Q: The target is an FeS cluster biogenesis domain-containing protein from Paenibacillus: MIIQLSPEADLKLKEMLGSRPGAVRLIYDTEGCGCAVNGVPGLQVVDGAADGDTVIQTNASIPLVIHGKQEVFFEEELKLDLHAGTASFRLTSRNQTYGTNIIATDTRV

The starting design is an 87-residue minibinder: SNLQLYNPEFIADGGFVTVFIMDSKRLAKMKDFLRDEFRDNPKVVKQIKDMADEVLAKGIDKELLIKFKDKDGKDRELLIIVILLPN

Predicted complex (target, then binder):
């Protein structure tokens, strides 16, 4: 699984990570449906990879991970952009738009 | 892409749309994931599995409308669209 970040997306996530060790996790959030089929992409700033996470190949300056069971919801090659002047991300592939208003949430304590 | 496959009123009425654009390998893994995650909702699991099996056997795109009750007992609709990528 490969995600290419725009320079703006990379910088924004690096700023959110700050000086603390950590990573960014791509998630497929199904809470709205109450079923595992319908979800939306999300981003979490986390302390590091958890059990069952896999490393996403990336040009980013920061580590990217995904819970391995959720890889199935994403294509193999993705792009992550940042809307100019915002903290809102866009996740796409050559075939589809996954989300246009993705927010990264810092979940570290 | 998937923009012409659902009615905007479907979304406004609380309907869900999910598009799977997948190769056959990833669709087969999706079946295994759904069995594990939805073990407490066997009707939904079976409907999705049967649709995925048909896509894999025939190599065609499919859509499936699923009616289910959410955790609050409210009637909901889910439109699943599977677009099979070439291997």
């Amino acid at each position: 699984m490969i995600i290419q970040l725009s320079p703006e997306a990379d910088l924004k996530l690096k700023e959110m990570l700050g000086s603390r060790p950590g990573a960014v996790r791509l998630i497929y959030d199904t809470e709205g449906c109450g079923c595992a089929v319908n979800g939306v992409p999300g981003l979490q700033v986390v302390d590091g990879a958890a059990d069952g996470d896999t490393v996403i190949q990336t040009n980013a300056s920061i580590p990217l991970v995904i819970h391995g069971k959720q890889e199935v919801f994403f294509e193999e090659e993705l792009k992550l952009d940042l809307h100019a002047g915002t903290a809102s991300f866009r996740l796409t592939s050559r075939n589809q738009t996954y989300g246009t208003n993705i927010i990264a949430t810092d979940t570290r304590v | 892409s998937n923009l012409q496959l659902y009615n905007p009123e479907f979304i406004a009425d609380g309907g869900f749309v999910t598009v799977f654009i997948m190769d056959s390998k990833r669709l087969a893994k999706m079946k295994d994931f759904l069995r594990d995650e939805f073990r407490d909702n066997p009707k939904v699991v079976k409907q999705i599995k049967d649709m995925a099996d048909e896509v894999l056997a025939k190599g065609i795109d499919k859509e499936l409308l699923i009616k289910f009750k959410d955790k609050d007992g409210k009637d909901r609709e889910l439109l699943i669209i599977v677009i099979l990528l070439p291997n």

Where do they meet?

A: The binder's second strand and first helix cover a target loop running through Cys33, Ala36, Val37 and Asn38, and a helical target patch of Lys69, Val72 and Phe73. Several hydrophobic binder side chains surround the target's Val37. All structures and outcomes here are computed predictions, and no binding has been measured.

Q: The starting design is our first reference. Binder Phe20 rests against target Val37 and Phe73, and binder Leu34 also touches that valine. Is F20R with L34E an upgrade for binding?

A: No, it's predicted to be a large downgrade. The variant has no reliable placement on the target, probably because two charged side chains suit this hydrophobic patch poorly.

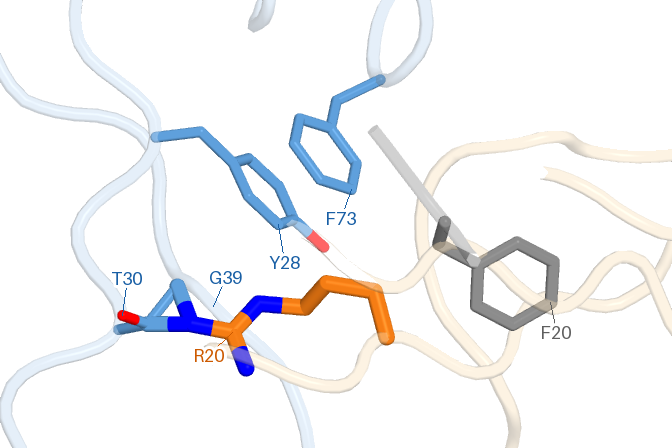
F20R near target Tyr28, Thr30, Gly39 and Phe73, with the old side chain gray, the new one orange and target residues blue. In every panel, a dashed line is a polar contact in that particular model; only those that persist from model to model count as bonds in the text.

Q: Binder Phe16 lies against target Gly32, Cys33 and Asn38, and binder Phe38 against target Ala36 and Val37. What is the expected outcome of F16W with F38W?

A: Probably unchanged binding, so the reference stays. Each tryptophan keeps the same partners, suggesting that both positions accept a larger aromatic ring without much benefit.

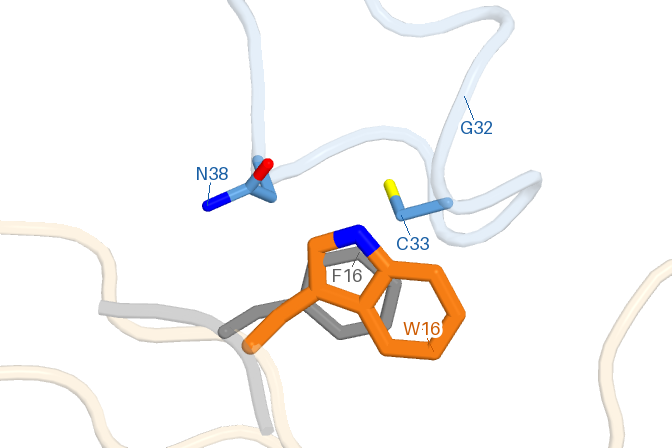
F16W beside target Gly32, Cys33 and Asn38.

Q: Binder Phe33, in the first helix, touches target Ala36, Lys69, Val72 and Phe73. Does F33Y, together with F16T, weaken the interaction?

A: Yes, the modelled interaction weakens. The binder shifts, and Thr16 only grazes target Asn38. Tyr33 hydrogen-bonds to the target's Ala36 backbone but retains only Phe73 of the helical patch. Binder Val17 also loses its backbone bond to target Asn38, and the new contacts apparently don't compensate.

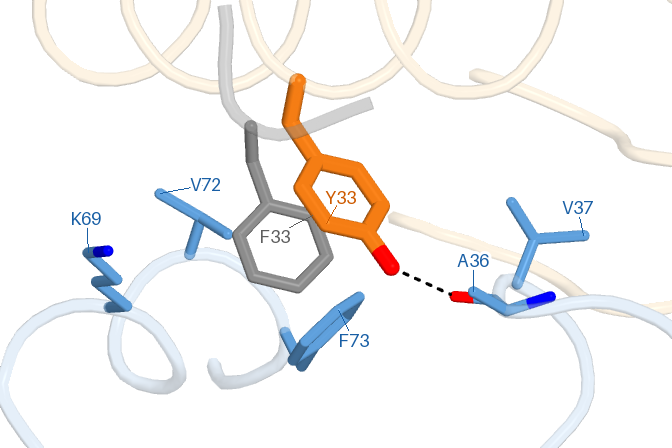
F33Y with target Ala36, Val37, Lys69, Val72 and Phe73.

Q: Binder Arg26 touches the target's Val72, bonds to its Phe74 backbone and forms a salt bridge with its Glu76. Binder Phe68 meets target Cys33. Are R26L, L34K and F68Y an upgrade?

A: No, they're a steep predicted downgrade, with no dependable bound arrangement. Leucine cannot make arginine's polar contacts, and Lys34 puts a charge beside target Val37. Either could be responsible.

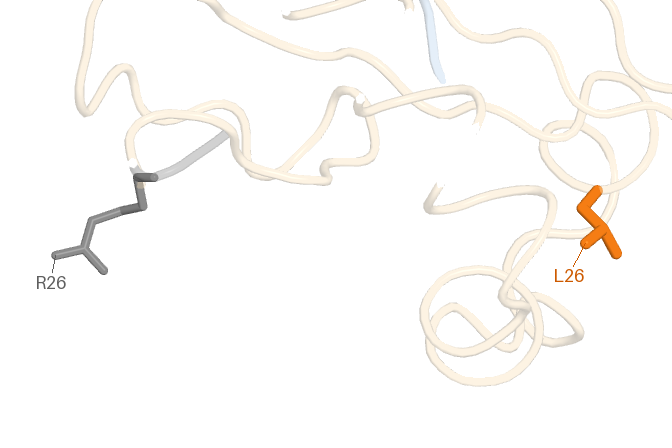
Close-up of the binder edit R26L.

Q: Binder Met30 sits against target Val72 and Phe73, binder Glu37 against target Ala36, and binder Leu85, in a loop, brushes target Glu75 and Asn95. What should we expect from M30V, E37F and L85P?

A: Greatly diminished binding is expected. No trustworthy complex emerges. Valine is shorter than methionine and less suited to a helix, but its effect can't be separated from the others.

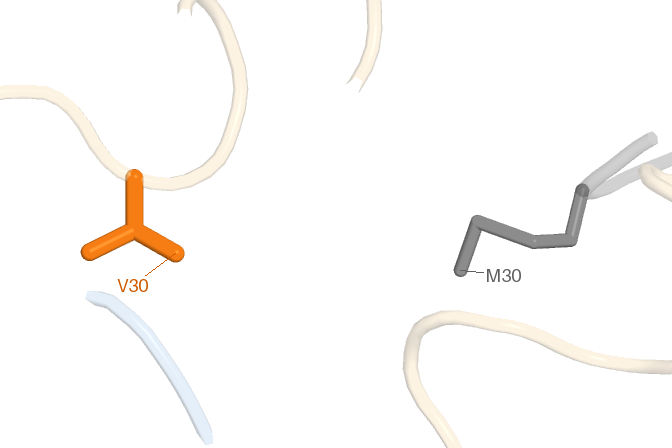
Close-up of the binder edit M30V.

Q: Binder Ile21, on the second strand, touches target Gln96. Does I21L weaken the interaction when combined with F16Q at the target loop and R26K at the salt bridge?

A: Yes, binding is predicted to weaken. Leu21 adds target Asn95, Lys26 keeps the salt bridge, and Gln16 hydrogen-bonds to target Cys33 and Asn38. Yet binder Val17 again loses its backbone bond, hinting that polar contacts don't replace a ring at position 16.

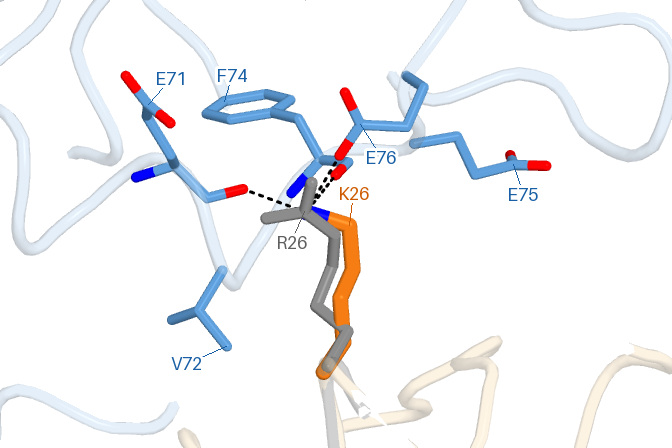
R26K with target Glu71, Val72, Phe74, Glu75 and Glu76.

Q: Binder Val17 makes that backbone bond to target Asn38, while nearby Val19 has no steady target partner. Is V17Q with V19Q an upgrade?

A: No, the prediction is a major downgrade, and the binder's position becomes uncertain. Valine favors strands, so two glutamines may unsettle the strand that lines the target.

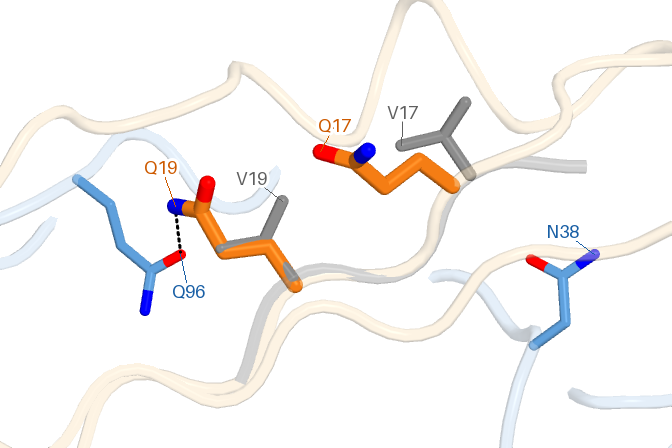
V17Q and V19Q near target Asn38 and Gln96.

Q: The binder's Met22, Glu37 and Leu78 touch target Val72, Ala36 and Val37, respectively. What is the expected outcome of M22F, E37H and L78I?

A: Probably much poorer binding, with no convincing docked structure in the prediction. Reshaping three contacting side chains may spoil the fit, but none can be singled out.

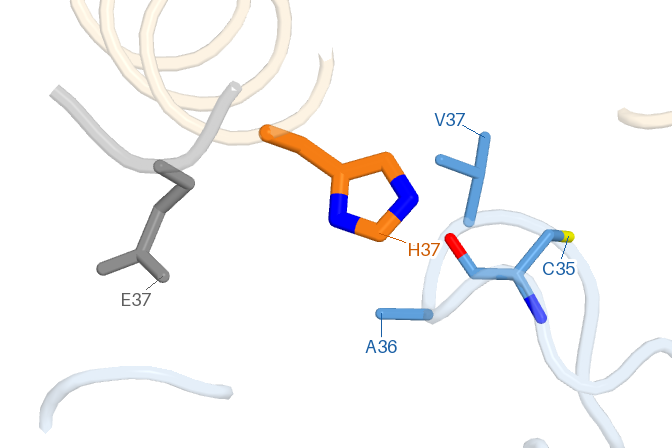
E37H near target Cys35, Ala36 and Val37.

Q: Binder Ile80, on the fourth strand, touches target Val37. Does I80M weaken the interaction alongside F16T and V17T, both next to target Asn38?

A: Yes, the combination weakens predicted binding. Met80 still reaches target Val37, but the binder shifts, both threonines merely skim target Asn38, and binder Phe33 loses target Val72. The missing ring at position 16 is again a plausible cause.

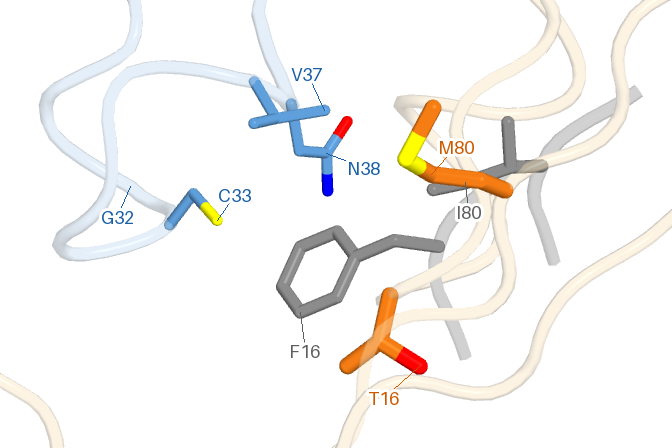
F16T and I80M with target Gly32, Cys33, Val37 and Asn38.

Q: Binder Thr18 touches target Val37 and hydrogen-bonds to target Asn38. Is T18K an upgrade when paired with R26N at the salt bridge?

A: No, it's a large computed downgrade that leaves the docking unresolved. Lysine may be too long for threonine's place against the loop, and the short, neutral asparagine cannot form a salt bridge.

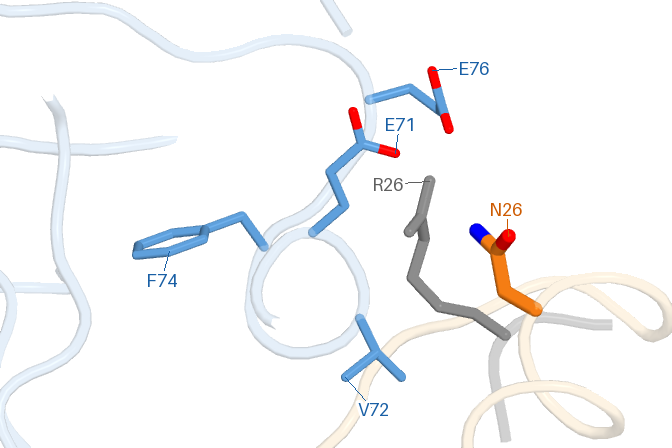
R26N with target Glu71, Val72, Phe74 and Glu76.

Q: Binder Phe16 covers the target loop, while binder Arg26 and Met30 share target Val72. What is expected of F16N, R26K and M30L?

A: Probably diminished binding. The binder shifts, Asn16 hardly reaches target Asn38, and binder Val17 loses its backbone bond. Lys26 keeps the salt bridge but leaves target Val72, and Leu30 misses target Phe73. Thinner packing at both patches may explain it.

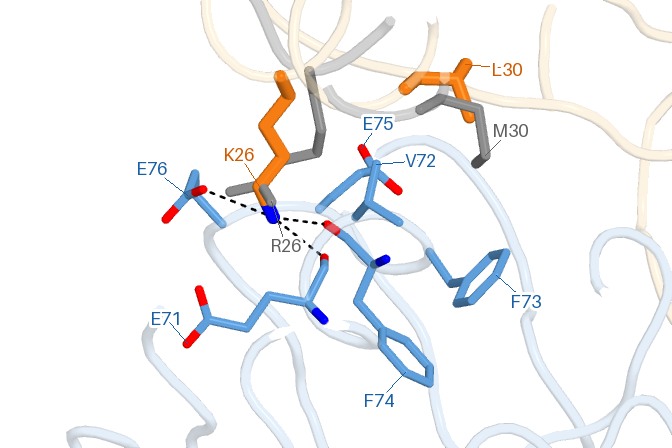
R26K and M30L with target Glu71 through Glu76.

Q: Binder Met22 meets target Val72, and binder Phe38 covers target Ala36 and Val37. Does M22L with F38I weaken the interaction?

A: Yes, severely in the prediction, which settles on no reliable complex. Both replacements remain hydrophobic, so shape and reach probably matter at one or both positions.

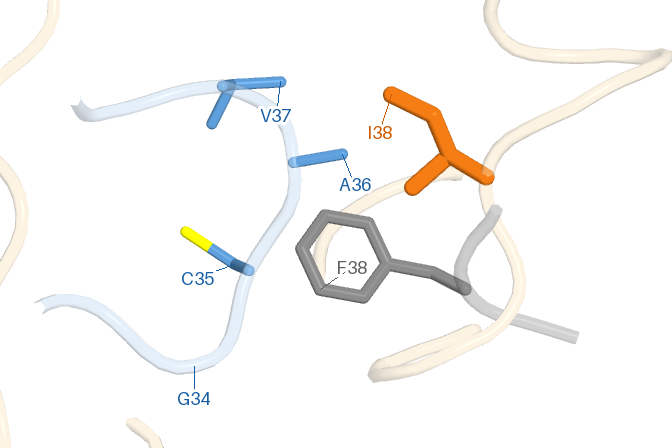
F38I beside target Gly34, Cys35, Ala36 and Val37.

Q: Binder Arg39 lies in a loop with no steady target contact, and binder Ile80 touches target Val37. Is R39K with I80M an upgrade?

A: Yes, it's a predicted upgrade, and this variant becomes the reference. Lys39 has no steady partner either, Met80 keeps target Val37, and binder Thr18 gains packing against target Asn38. Flexible methionine may let the loop settle better, though it isn't tried alone and also appears in an earlier, poorer variant.

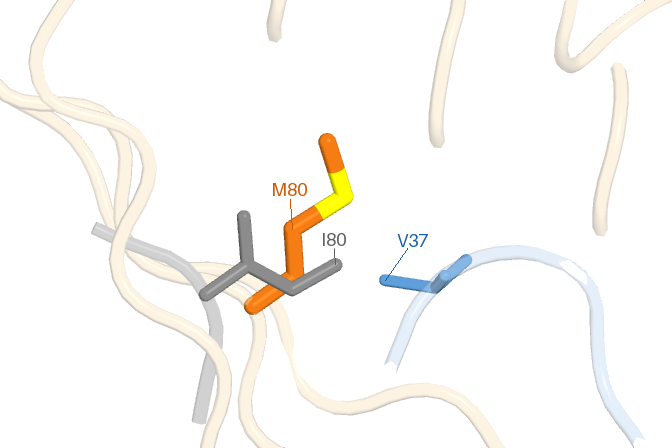
I80M beside target Val37.

Q: In this reference, binder Leu34 touches target Ala36 and Val37, binder Leu78 shares that valine, and binder Asp70 grazes target Cys33. What is the expected outcome of L34K, D70A and L78A?

A: Probably sharply diminished binding, with no credible modelled placement. Adding a charge and shrinking a leucine likely strip target Val37 of its hydrophobic surroundings.

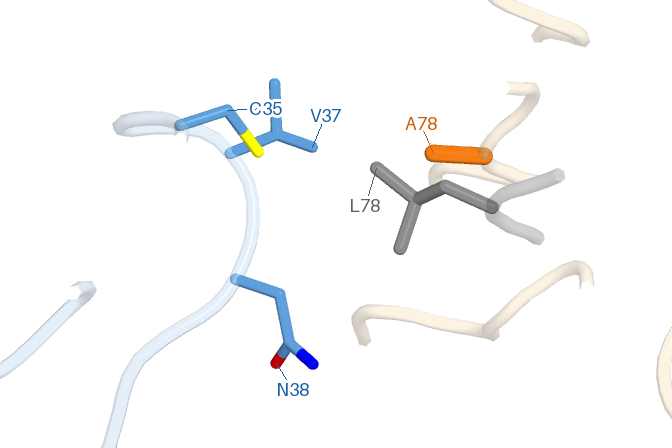
L78A near target Cys35, Val37 and Asn38.

Q: Binder Phe33 now touches target Lys69 and Phe73, and binder Glu37 rests on target Ala36. Does F33Y with E37P weaken the interaction?

A: Yes, the modelled interaction is far weaker. Tyr33 trades target Phe73 for Val72, Pro37 keeps target Ala36, and binder Ile21 loses a backbone bond to target Gln96. Proline may strain the helix, but with other contacts gained, the size of the drop isn't well explained.

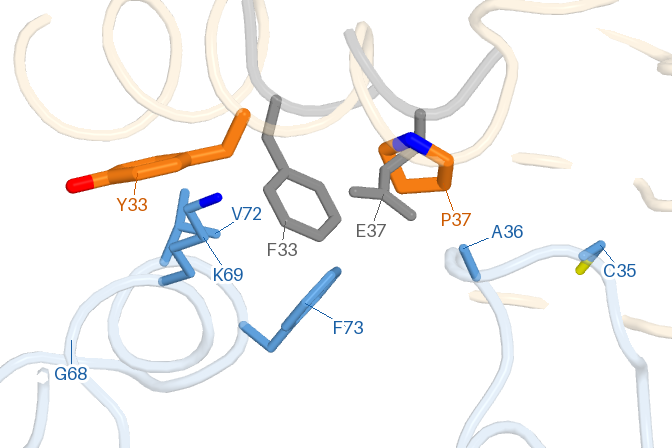
F33Y and E37P with target Cys35, Ala36, Gly68, Lys69, Val72 and Phe73.

Q: Binder Lys71, in a loop, brushes target Glu31, and binder Leu78 and Met80 touch target Val37 from the fourth strand. Is K71R with L78T and M80R an upgrade?

A: No, it's a large predicted downgrade with no dependable complex. Polar threonine and charged arginine probably make poor neighbors for the hydrophobic side chain of target Val37.

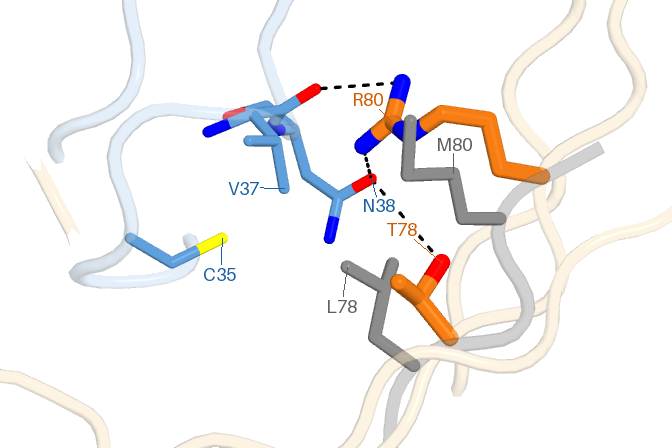
L78T and M80R near target Cys35, Val37 and Asn38.

Q: Binder Arg26 now bonds to the target's Glu71 and Phe74 backbones, lies against its Val72 and Phe74, and pairs with its Glu76. What is the expected outcome of R26K along with F33L at the helical patch and D70A near target Cys33?

A: Much weaker binding is predicted, so the reference still carries only R39K and I80M. Lys26 keeps the polar contacts without the packing, Leu33 touches only target Phe73, and Ala70 has no steady partner. Binder Thr18 trades its packing on the loop for a hydrogen bond, and binder Ile21 loses its backbone bond. Preserving charge at position 26 seems insufficient to offset the lost packing.

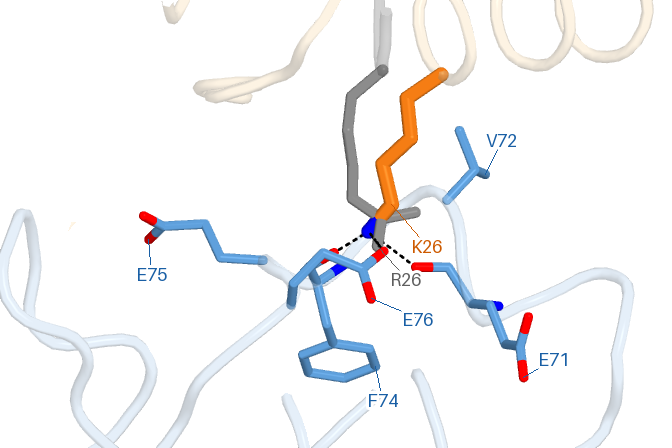
R26K beside target Glu71, Val72, Phe74, Glu75 and Glu76.

Q: The binder's Pro8, Val19 and Lys62 lie on its first, second and third strands, none in steady contact with the target. Do P8V, V19T and K62G weaken the interaction?

A: No, the predicted interaction tightens, and this variant becomes the reference. The binder shifts, and Thr19 forms a backbone bond to target Gln96. Binder Phe10 gains target Val37 and a backbone bond to target Asn38, while binder Val17 loses its own. Binder Phe20 reaches target Tyr28. Removing proline may free the first strand to pair with the loop, though no edit is isolated.

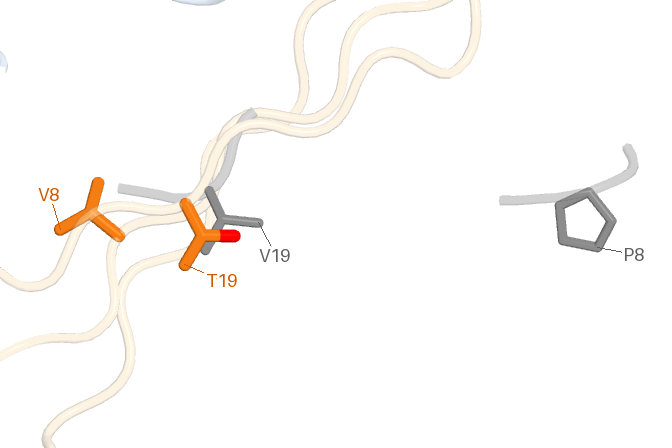
Close-up of the binder edits V19T and P8V.

Q: Binder Met30 still touches target Val72 and Phe73, while binder Leu34 now only brushes target Val37. Is M30I with L34W an upgrade?

A: No, it's a predicted downgrade. Trp34 reaches target Val37 and binder Asp36 gains a salt bridge to target Lys69, but Ile30 has no steady contact and binder Arg26 loses target Phe74. Methionine's reach may matter more than the gains.

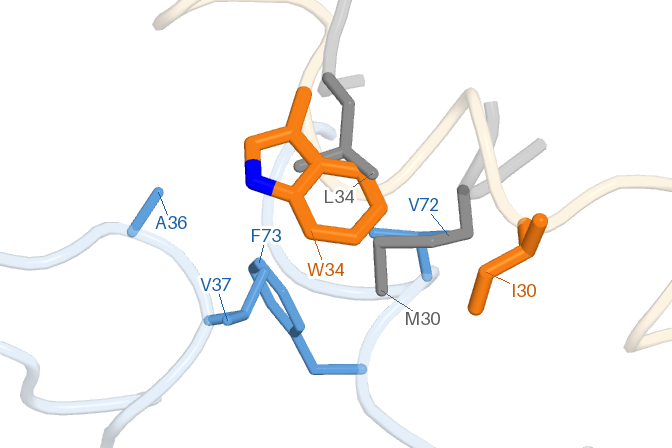
M30I and L34W with target Ala36, Val37, Val72 and Phe73.

Q: Which design comes out best overall?

A: The one carrying P8V, V19T, R39K, K62G and I80M, predicted to bind far better than the start and with a confidently modelled interface: SNLQLYNVEFIADGGFVTTFIMDSKRLAKMKDFLRDEFKDNPKVVKQIKDMADEVLAKGIDGELLIKFKDKDGKDRELLMIVILLPN

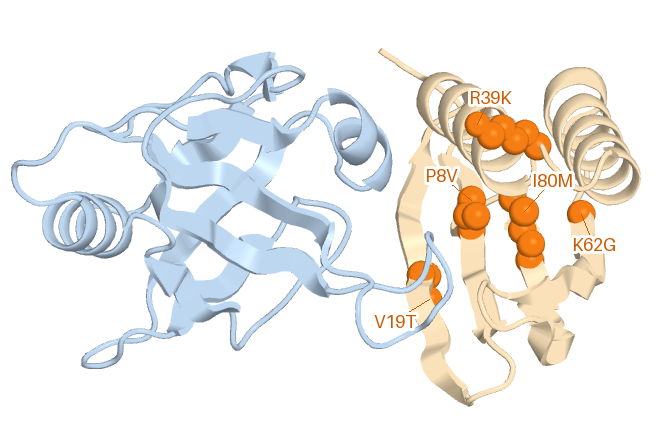
The whole final complex, target pale blue and binder pale orange, with side chains that differ from the start as orange spheres.

Q: What does this target want from a binder?

A: The predictions favor hydrophobic cover for target Val37, supplied by binder Phe10, Phe33 and Leu78, and for the target's Val72 and Phe73 patch, supplied by binder Phe20, Met30 and Phe33. They favor backbone bonds from binder positions 10 and 16 to target Asn38, and from 19 and 21 to target Gln96. The modelled binder does best with an aromatic ring at 16, a small hydrogen-bonding threonine at 18, and arginine at 26 reaching the target's backbone.

They disfavor charged side chains around target Val37, polar replacements at binder position 16, shorter residues at 30 or 78, and proline in the first helix. Since the edits come in groups, each single-position preference remains an inference.